# Shaping a nanobody against a ferredoxin-domain protein

Our starting design is a nanobody that rests its CDR2 and CDR3 loops against the target's C-terminal end and a neighboring loop. That target is a (2Fe-2S) ferredoxin domain-containing protein from Candidatus Woesearchaeota archaeon.

Target: MQQISTKPLKHILVCTNERPHGKECCSNVQGYEIFRELKDWVKANGLASSVWVTRTGCLGFCNNVGATVVIYPGQLWLREVKKDEIEKIKSLVLESVKQTL

Starting nanobody: QVQLQQSGGGLVQAGGSLRLSCAASGRSISDNVVGWFRQAPGKEREFVGGILVRIGLTTYADSVRGRFTISRDDAKATVYLQMNSLKPEDTAVYYCATRKLVGRRIEESLYPIWGQGTQVTVSS

Folding the sequences together gives this model.
Amino acid sequence: MQQISTKPLKHILVCTNERPHGKECCSNVQGYEIFRELKDWVKANGLASSVWVTRTGCLGFCNNVGATVVIYPGQLWLREVKKDEIEKIKSLVLESVKQTL
Amino acid sequence: QVQLQQSGGGLVQAGGSLRLSCAASGRSISDNVVGWFRQAPGKEREFVGGILVRIGLTTYADSVRGRFTISRDDAKATVYLQMNSLKPEDTAVYYCATRKLVGRRIEESLYPIWGQGTQVTVSS
């Protein structure tokens, strides 16, 4: 096996887990939509080389209020993330990018 | 390949203003970072500020924050450094440089492409 030498400045992990009766499931309504909006935003703003967005299975905090999002480095674990809170995540990411300029 | 042509600069009294220009030609810099640097006589080159061109995100060194502003004109593929409230300690050769936005590299803010430099002299 070989180590990948390229690393992101920020890696956003978005739970999109699905369950058959998933009343407490990140993917049903907003998890995938949060993932897609962040992914599209990163691409549209020229950030994809430094900010990676990945959909995941269950991160252990599925609930019926909002999605689980984890941001590395720094291990920022966010639960109950709603679609209208995506701008806060974008702001955190932009501050990190700004510090590398 | 990208080429950077600098213009502006010159002699100005303390408290005055100057605007430096950094015009790109060849390939697009819309996805690039443009950085401004300066080197005073007898000192190492230092970072002044930078801009992520696509979205206009800027940062500045503490020594110039509030006095210098970086902006862009997408139609002219040009980045500007507006320098206000100039001090004699701002006297230096100023450089623009460009790089891609890359992932974390601990010791590297490597800029492969540099402008030719322009002298700014601030008299007391």
């Amino acid at each position: 096996m070989q180590q990948i030498s390229t690393k992101p400045l920020k890696h956003i992990l978005v739970c999109t887990n699905e369950r058959p009766h998933g009343k407490e499931c990140c993917s049903n309504v907003q998890g995938y939509e949060i993932f897609r909006e962040l992914k599209d935003w990163v691409k549209a703003n020229g950030l994809a080389s430094s900010v990676w967005v990945t959909r995941t299975g269950c991160l252990g905090f599925c609930n019926n209020v909002g999605a689980t999002v984890v941001i590395y480095p720094g291990q920022l674990w966010l639960r109950e993330v709603k679609k209208d809170e995506i701008e806060k995540i974008k702001s955190l990411v932009l501050e990190s990018v700004k510090q590398t300029l | 390949q990208v080429q950077l042509q600098q213009s502006g600069g010159g002699l100005v009294q303390a408290g005055g203003s100057l605007r430096l220009s950094c015009a790109a030609s060849g390939r697009s810099i819309s996805d690039n970072v443009v950085g401004w640097f300066r080197q005073a006589p007898g000192k190492e080159r230092e970072f002044v500020g930078g801009i992520l061109v696509r979205i206009g995100l800027t940062t500045y060194a503490d020594s110039v924050r509030g006095r210098f502003t970086i902006s862009r004109d997408d139609a002219k593929a040009t980045v500007y450094l507006q320098m206000n409230s100039l001090k004699p300690e701002d006297t230096a050769v100023y450089y623009c440089a460009t790089r891609k936005l890359v992932g974390r590299r601990i010791e590297e803010s490597l800029y492969p492409i540099w402008g030719q430099g322009t002298q700014v002299t601030v008299s007391s």

Every structure and binding effect here is computed, not measured. Numbering is sequential, without an antibody scheme, and residues are the nanobody's unless marked as target.

Watch position 101, because both chains have a leucine there. Target L101 ends its chain, surrounded by V33, F47, L52, L57 and T59. Our own L101, in CDR3, lies against target L47, S50 and V97.

## 1. L101→V, Y111→M

We shorten that CDR3 leucine and replace Y111, which grazes target L101. Predicted affinity decreases sharply, and no reliable pose emerges. Valine may lack the necessary reach, though neither mutation is isolated.

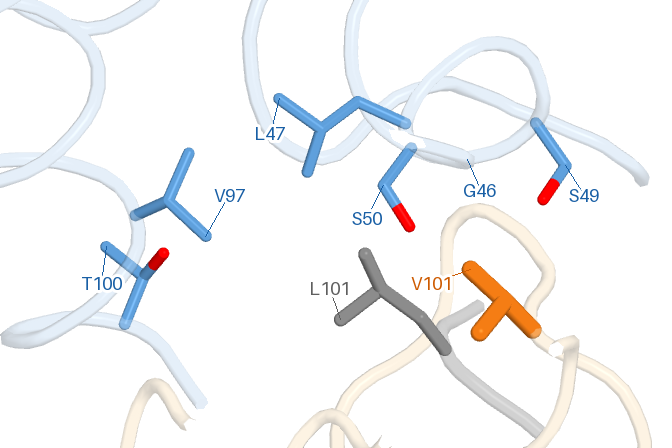
L101→V appears with target L47, S50 and V97 (old side chain gray, new orange, target blue). Dashes in these pictures mark polar contacts in a single prediction; the text follows the consensus of the predictions, so the two can differ.

## 2. R54→Y, L101→V

The same valine now accompanies tyrosine at CDR2's R54, which touches target N45. This mutant badly underperforms in silico, its placement uncertain. Suspicion falls on the shared valine.

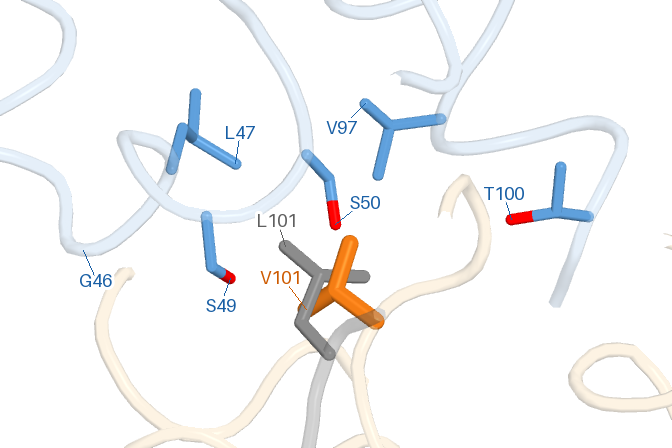
L101→V is shown beside target L47, S50 and V97.

## 3. R54→N, L57→V, L101→I

Here L101 becomes isoleucine, and we shorten R54, beside target N45, and L57, against target L94, V97, K98 and L101. The combination is predicted to impair binding severely, leaving no dependable pose. Isoleucine, like valine, branches near the backbone and may fit poorly.

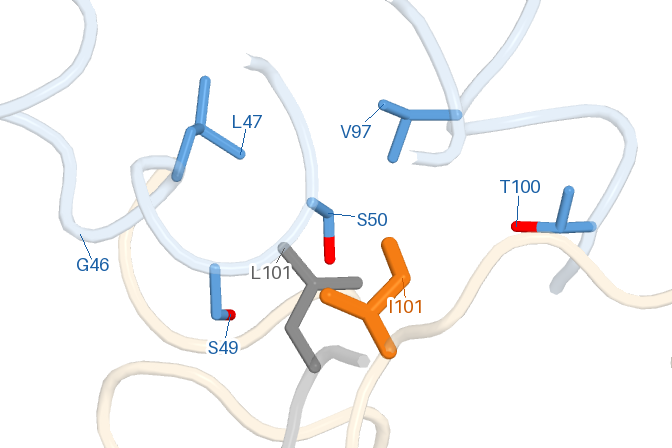
Target L47, S50 and V97 frame L101→I.

## 4. L57→Y, L101→S

Next, L57 grows beside the target's last helix, while L101, against target L47 and V97, turns small and polar. Predicted affinity plunges. There is no trustworthy pose, but serine plausibly gives up hydrophobic packing.

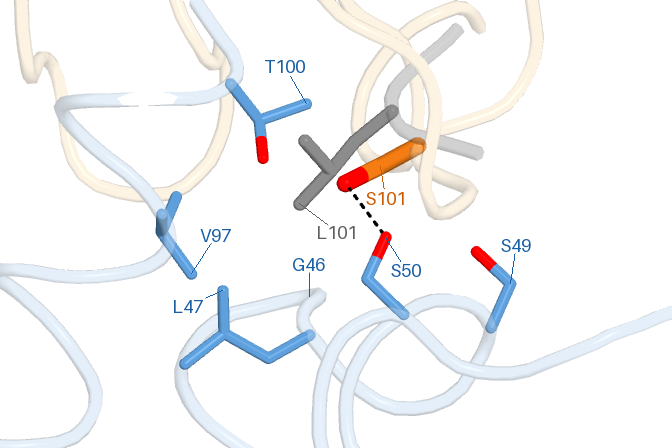
L101→S appears with target L47, S50 and V97.

## 5. R99→K, L101→F, V102→A

Now L101 turns aromatic. Also changing in CDR3 are R99, hydrogen-bonded to target T100's backbone, and V102, whose backbone bonds to target S50. This mutant outperforms the start in silico and becomes the parent, our base for further mutations.

K99 keeps its bond, and F101 meets target L47, S50 and V97. The backbone bonds from 101 and 102 disappear, and L57 leaves target L101. The broader ring may fill this largely nonpolar patch better, but the three mutations share the credit.

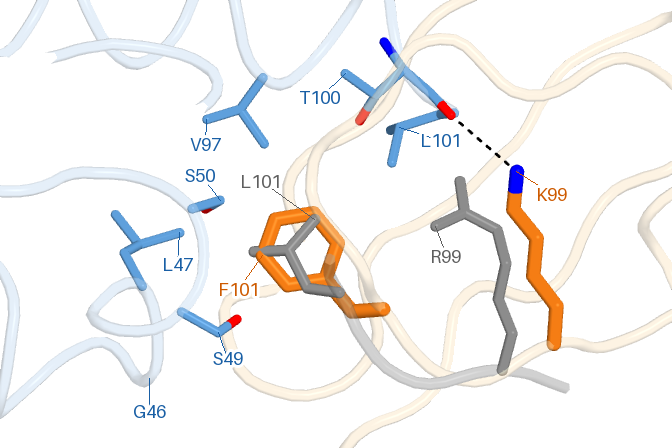
L101→F and R99→K appear with target L47, V97 and T100.

## 6. G103→N, L110→A

In CDR3, G103 brushes target L9 and S50, while L110 makes no lasting contact. With both replaced, predicted affinity increases greatly, and we carry them forward.

Neither new residue holds the target. Instead, R104 gains target L9, and L52 and L57 meet target L101, while K99's bond and T59's contact with target K98 lapse. Perhaps the loop settles differently, since asparagine restricts the backbone more than glycine.

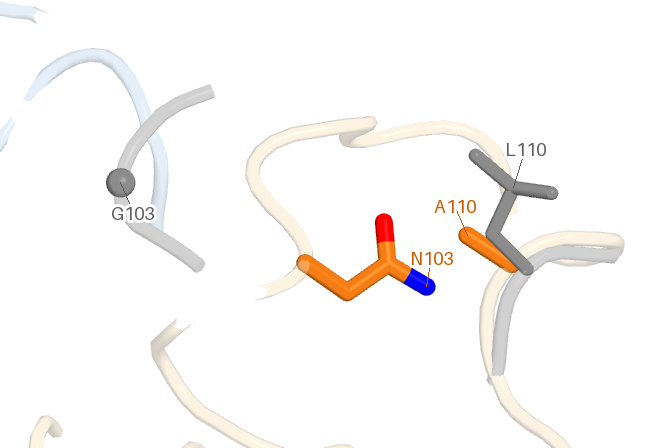
G103→N and L110→A are shown with the old binder overlaid on the new pose, without nearby target residues.

## 7. R54→K, I55→P, I106→P

R54 and I55 both touch target N45, and CDR3's I106 touches target T100. Replacing them is predicted to impair binding. K54 adds target G46 and P55 keeps its contact, but P106 only skims the surface and L57 loses target L101. Looser packing around the target's tail may be responsible.

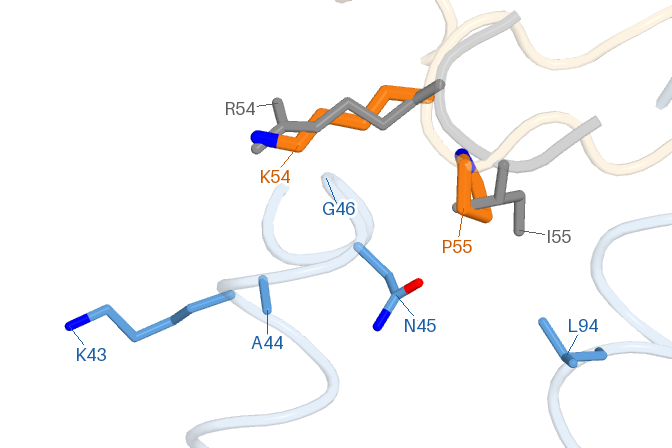
R54→K and I55→P appear beside target N45 and G46.

## 8. L57→M, R104→Q

L57 lies against target V97, K98 and L101. R104 leans on target L9 and T100 and hydrogen-bonds to target S50 and target K7's backbone. The mutant falls far behind the parent in silico.

M57 still follows the helix, but Q104 merely grazes target T100, which I106 loses. Glutamine probably cannot match arginine's reach and multiple hydrogen-bond donors.

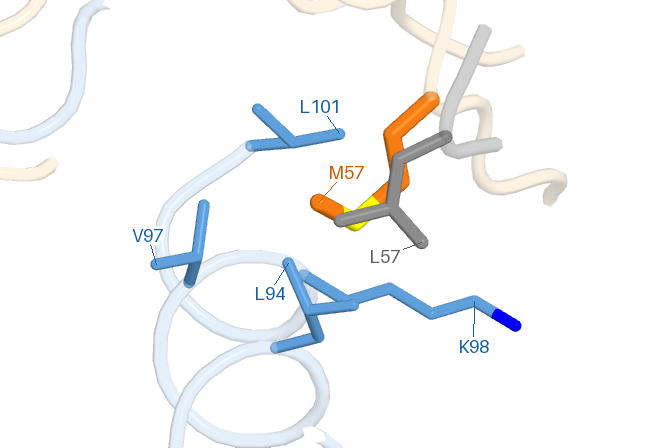
Target L94, V97, K98 and L101 accompany L57→M.

## 9. N32→E, I106→V

We add a charge at CDR1's N32, which has no stable contact, and trim I106, against target T100. Predicted affinity is essentially unchanged, so the parent stays. E32 remains unengaged, V106 keeps the contact, and K99 regains its bond. Valine seems sufficient here.

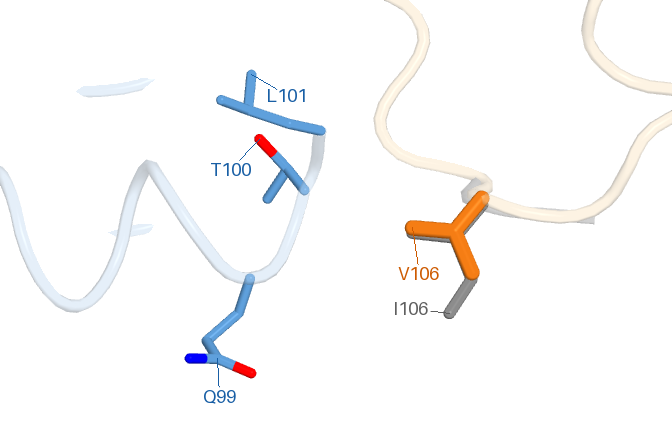
I106→V appears with target Q99, T100 and L101.

## 10. T59→F, F101→I, I106→Y

Rings replace T59, against target L101, and I106, against target T100, while F101 loses its ring beside target L47 and V97. Predicted affinity drops steeply, with no credible pose. That fits a dislike of early branching at 101, though the added rings could also crowd the interface.

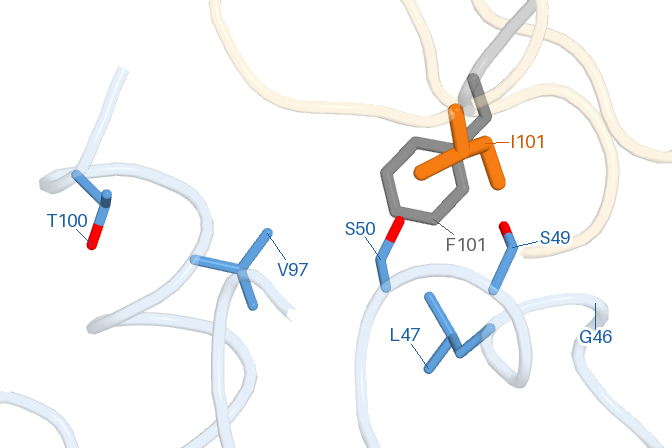
F101→I is drawn with target L47, S50 and V97.

## 11. K99→R, A102→F

K99 lightly touches target T100, as A102 does target S49. This mutant underperforms in silico. R99 restores the bond to target T100's backbone, and F102 only brushes target S50. These contacts don't explain the decline.

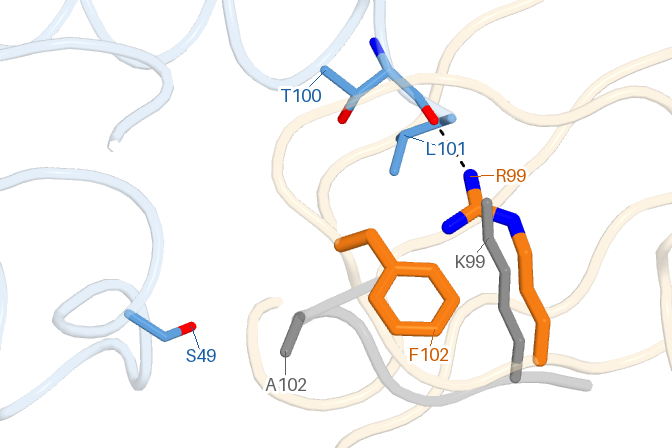
A102→F and K99→R appear beside target S49 and T100.

## 12. F101→K, R104→Y

Lysine replaces the ring against target L47 and V97, and tyrosine replaces the arginine bonded to target K7 and S50. Together they are predicted to impair binding greatly. No convincing pose remains; burying a charge and removing arginine's bonds could both be costly.

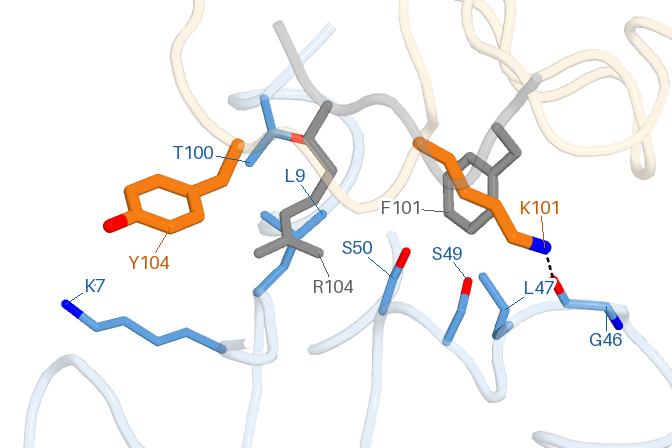
R104→Y and F101→K appear with target K7, L9, L47 and S50.

## 13. F101→L, I106→P

We return F101, against target L47, S50 and V97, to leucine, and put proline at I106, beside target T100. Predicted affinity decreases. Our L101 misses target L47, P106 disengages, and L52 and L57 lose target L101. K99's recovered bond apparently cannot offset the lost packing.

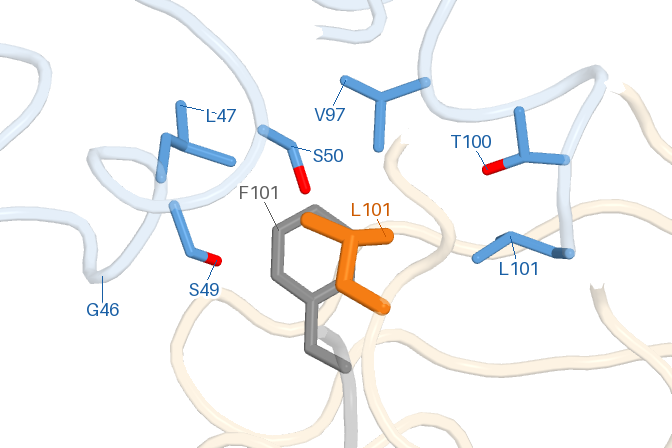
Target L47, S50 and V97 surround F101→L.

## 14. L52→F, T59→S

Both CDR2 residues touch target L101; one grows and the other shrinks. The pair is predicted to improve binding, giving us a new parent.

F52 spans target G46, L47 and L101. S59 keeps its contact and hydrogen-bonds to target K98's backbone. F101 also reaches target L101, and R104 bonds to target S49's backbone. The new ring probably helps by bridging the target's loop and tail, though serine may contribute.

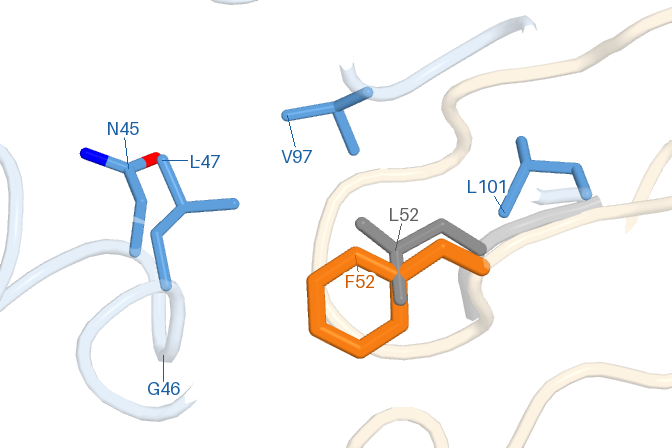
L52→F appears with target G46, L47 and L101.

## 15. I55→P, S59→T, F101→L

Proline replaces I55, beside target N45. We also revert S59, bonded to target K98, and F101, against target L47, S50, V97 and L101. The mutant underperforms heavily in silico and cannot be placed reliably. Losing the ring while constraining CDR2 may be too much.

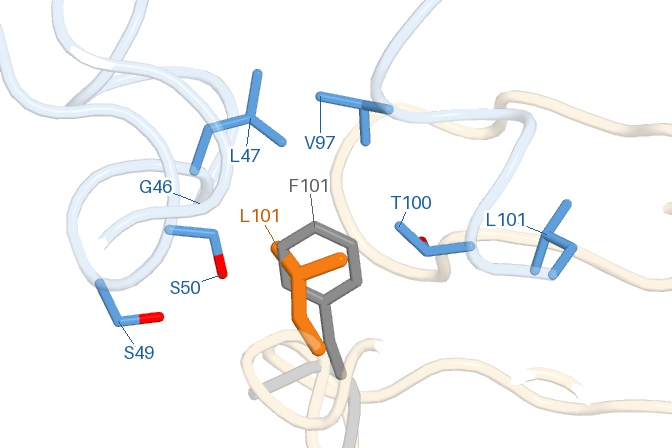
F101→L is shown among target L47, V97 and L101.

## 16. L57→F, S59→L

We enlarge L57, on the target's last helix, and S59, bonded to target K98. Modelled affinity falls. F57 adds target L94 and L59 adds target Q99, but leucine has no hydroxyl to keep the bond. F52 loses target L47, and both F52 and F101 lose target L101, suggesting that extra bulk displaces the central packing.

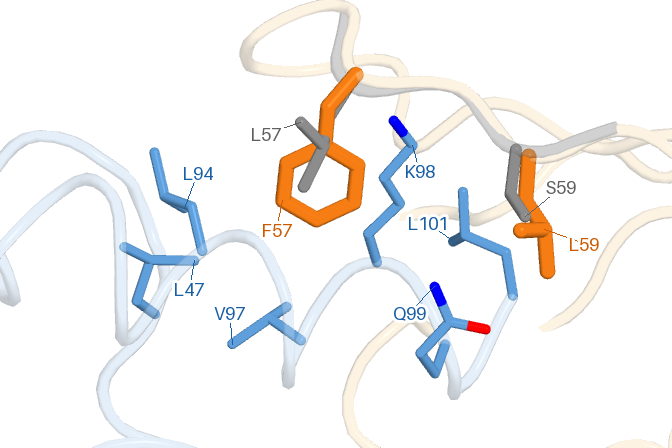
L57→F and S59→L appear with target L94, K98, Q99 and L101.

## 17. G50→I, R54→L

In CDR2, G50 scarcely reaches target L101, and R54 rests on target N45. Making both hydrophobic is predicted to impair binding severely. The pose is unresolved, so we can only suspect that isoleucine takes space the target's terminal leucine needs.

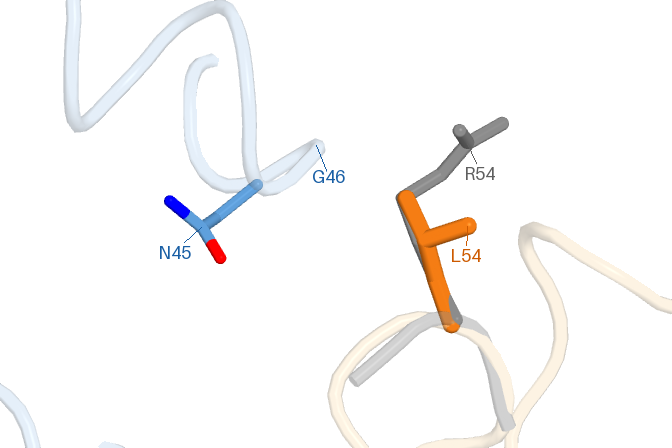
R54→L is overlaid on the parent's pose beside target N45 and G46.

## 18. F52→L, R54→K

F52, spanning target G46, L47 and L101, returns to leucine, while R54, beside target N45, becomes lysine. This underperforms the parent in silico. K54 adds target G46, but L52 retains only target L101, which F101 loses, and R104's bond to target S49 goes. That supports a bridging role for the ring.

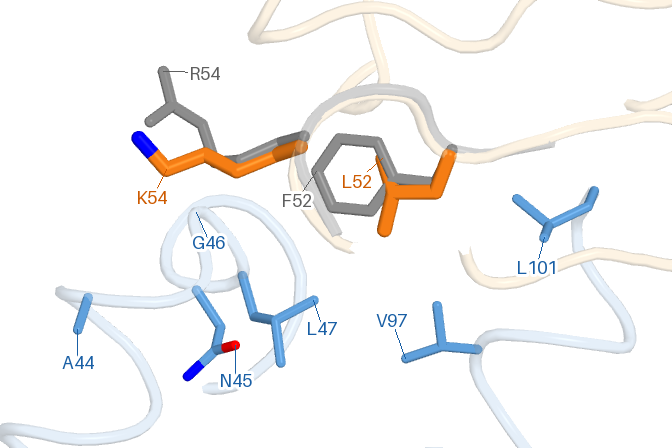
F52→L and R54→K appear with target N45, G46, L47 and L101.

## 19. F52→L, Y111→M

The same reversal of that bridging ring accompanies methionine at Y111, which has no persistent contact. Predicted affinity decreases sharply.

L52 again holds only target L101, and M111 stays unengaged. F101 loses target L101, and N103 takes over target K7 and L9 from R104. Y111 may therefore support CDR3's shape from within.

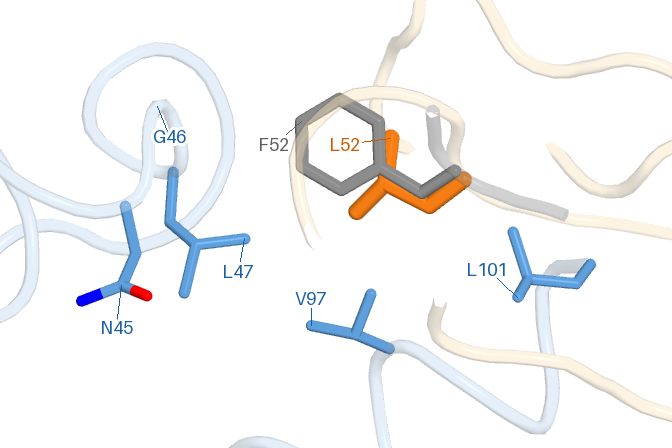
F52→L is drawn beside target G46, L47 and L101.

## What this target wants

Mutant 14 is our best design, far outperforming the start in silico with a confidently predicted interface. It carries L52→F, T59→S, R99→K, L101→F, V102→A, G103→N and L110→A.

Final nanobody: QVQLQQSGGGLVQAGGSLRLSCAASGRSISDNVVGWFRQAPGKEREFVGGIFVRIGLTSYADSVRGRFTISRDDAKATVYLQMNSLKPEDTAVYYCATKKFANRRIEESAYPIWGQGTQVTVSS

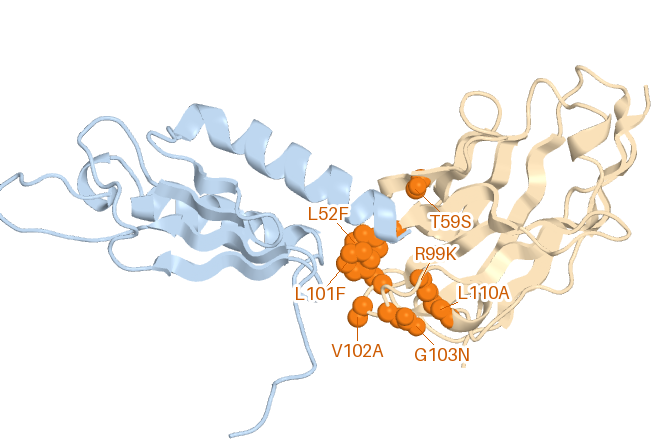
The final complex shows the target in pale blue, the binder in pale orange and mutated side chains as orange spheres.

The predictions favor phenylalanines at 52 and 101, both touching target L47 and L101, with V33, F47 and L57 completing the hydrophobic surround of that terminal leucine. They favor a small hydroxyl at 59 for target K98's backbone, and arginine at 104 for target K7, S49 and S50. At the edges, they support keeping R54 and I55 against target N45, isoleucine or valine at 106, and the N103 and A110 pair.

Since the mutations come in groups, the cautions are tentative: avoid small, charged or beta-branched residues at 101, extra bulk at 50, 57 and 59, and proline at 55 or 106.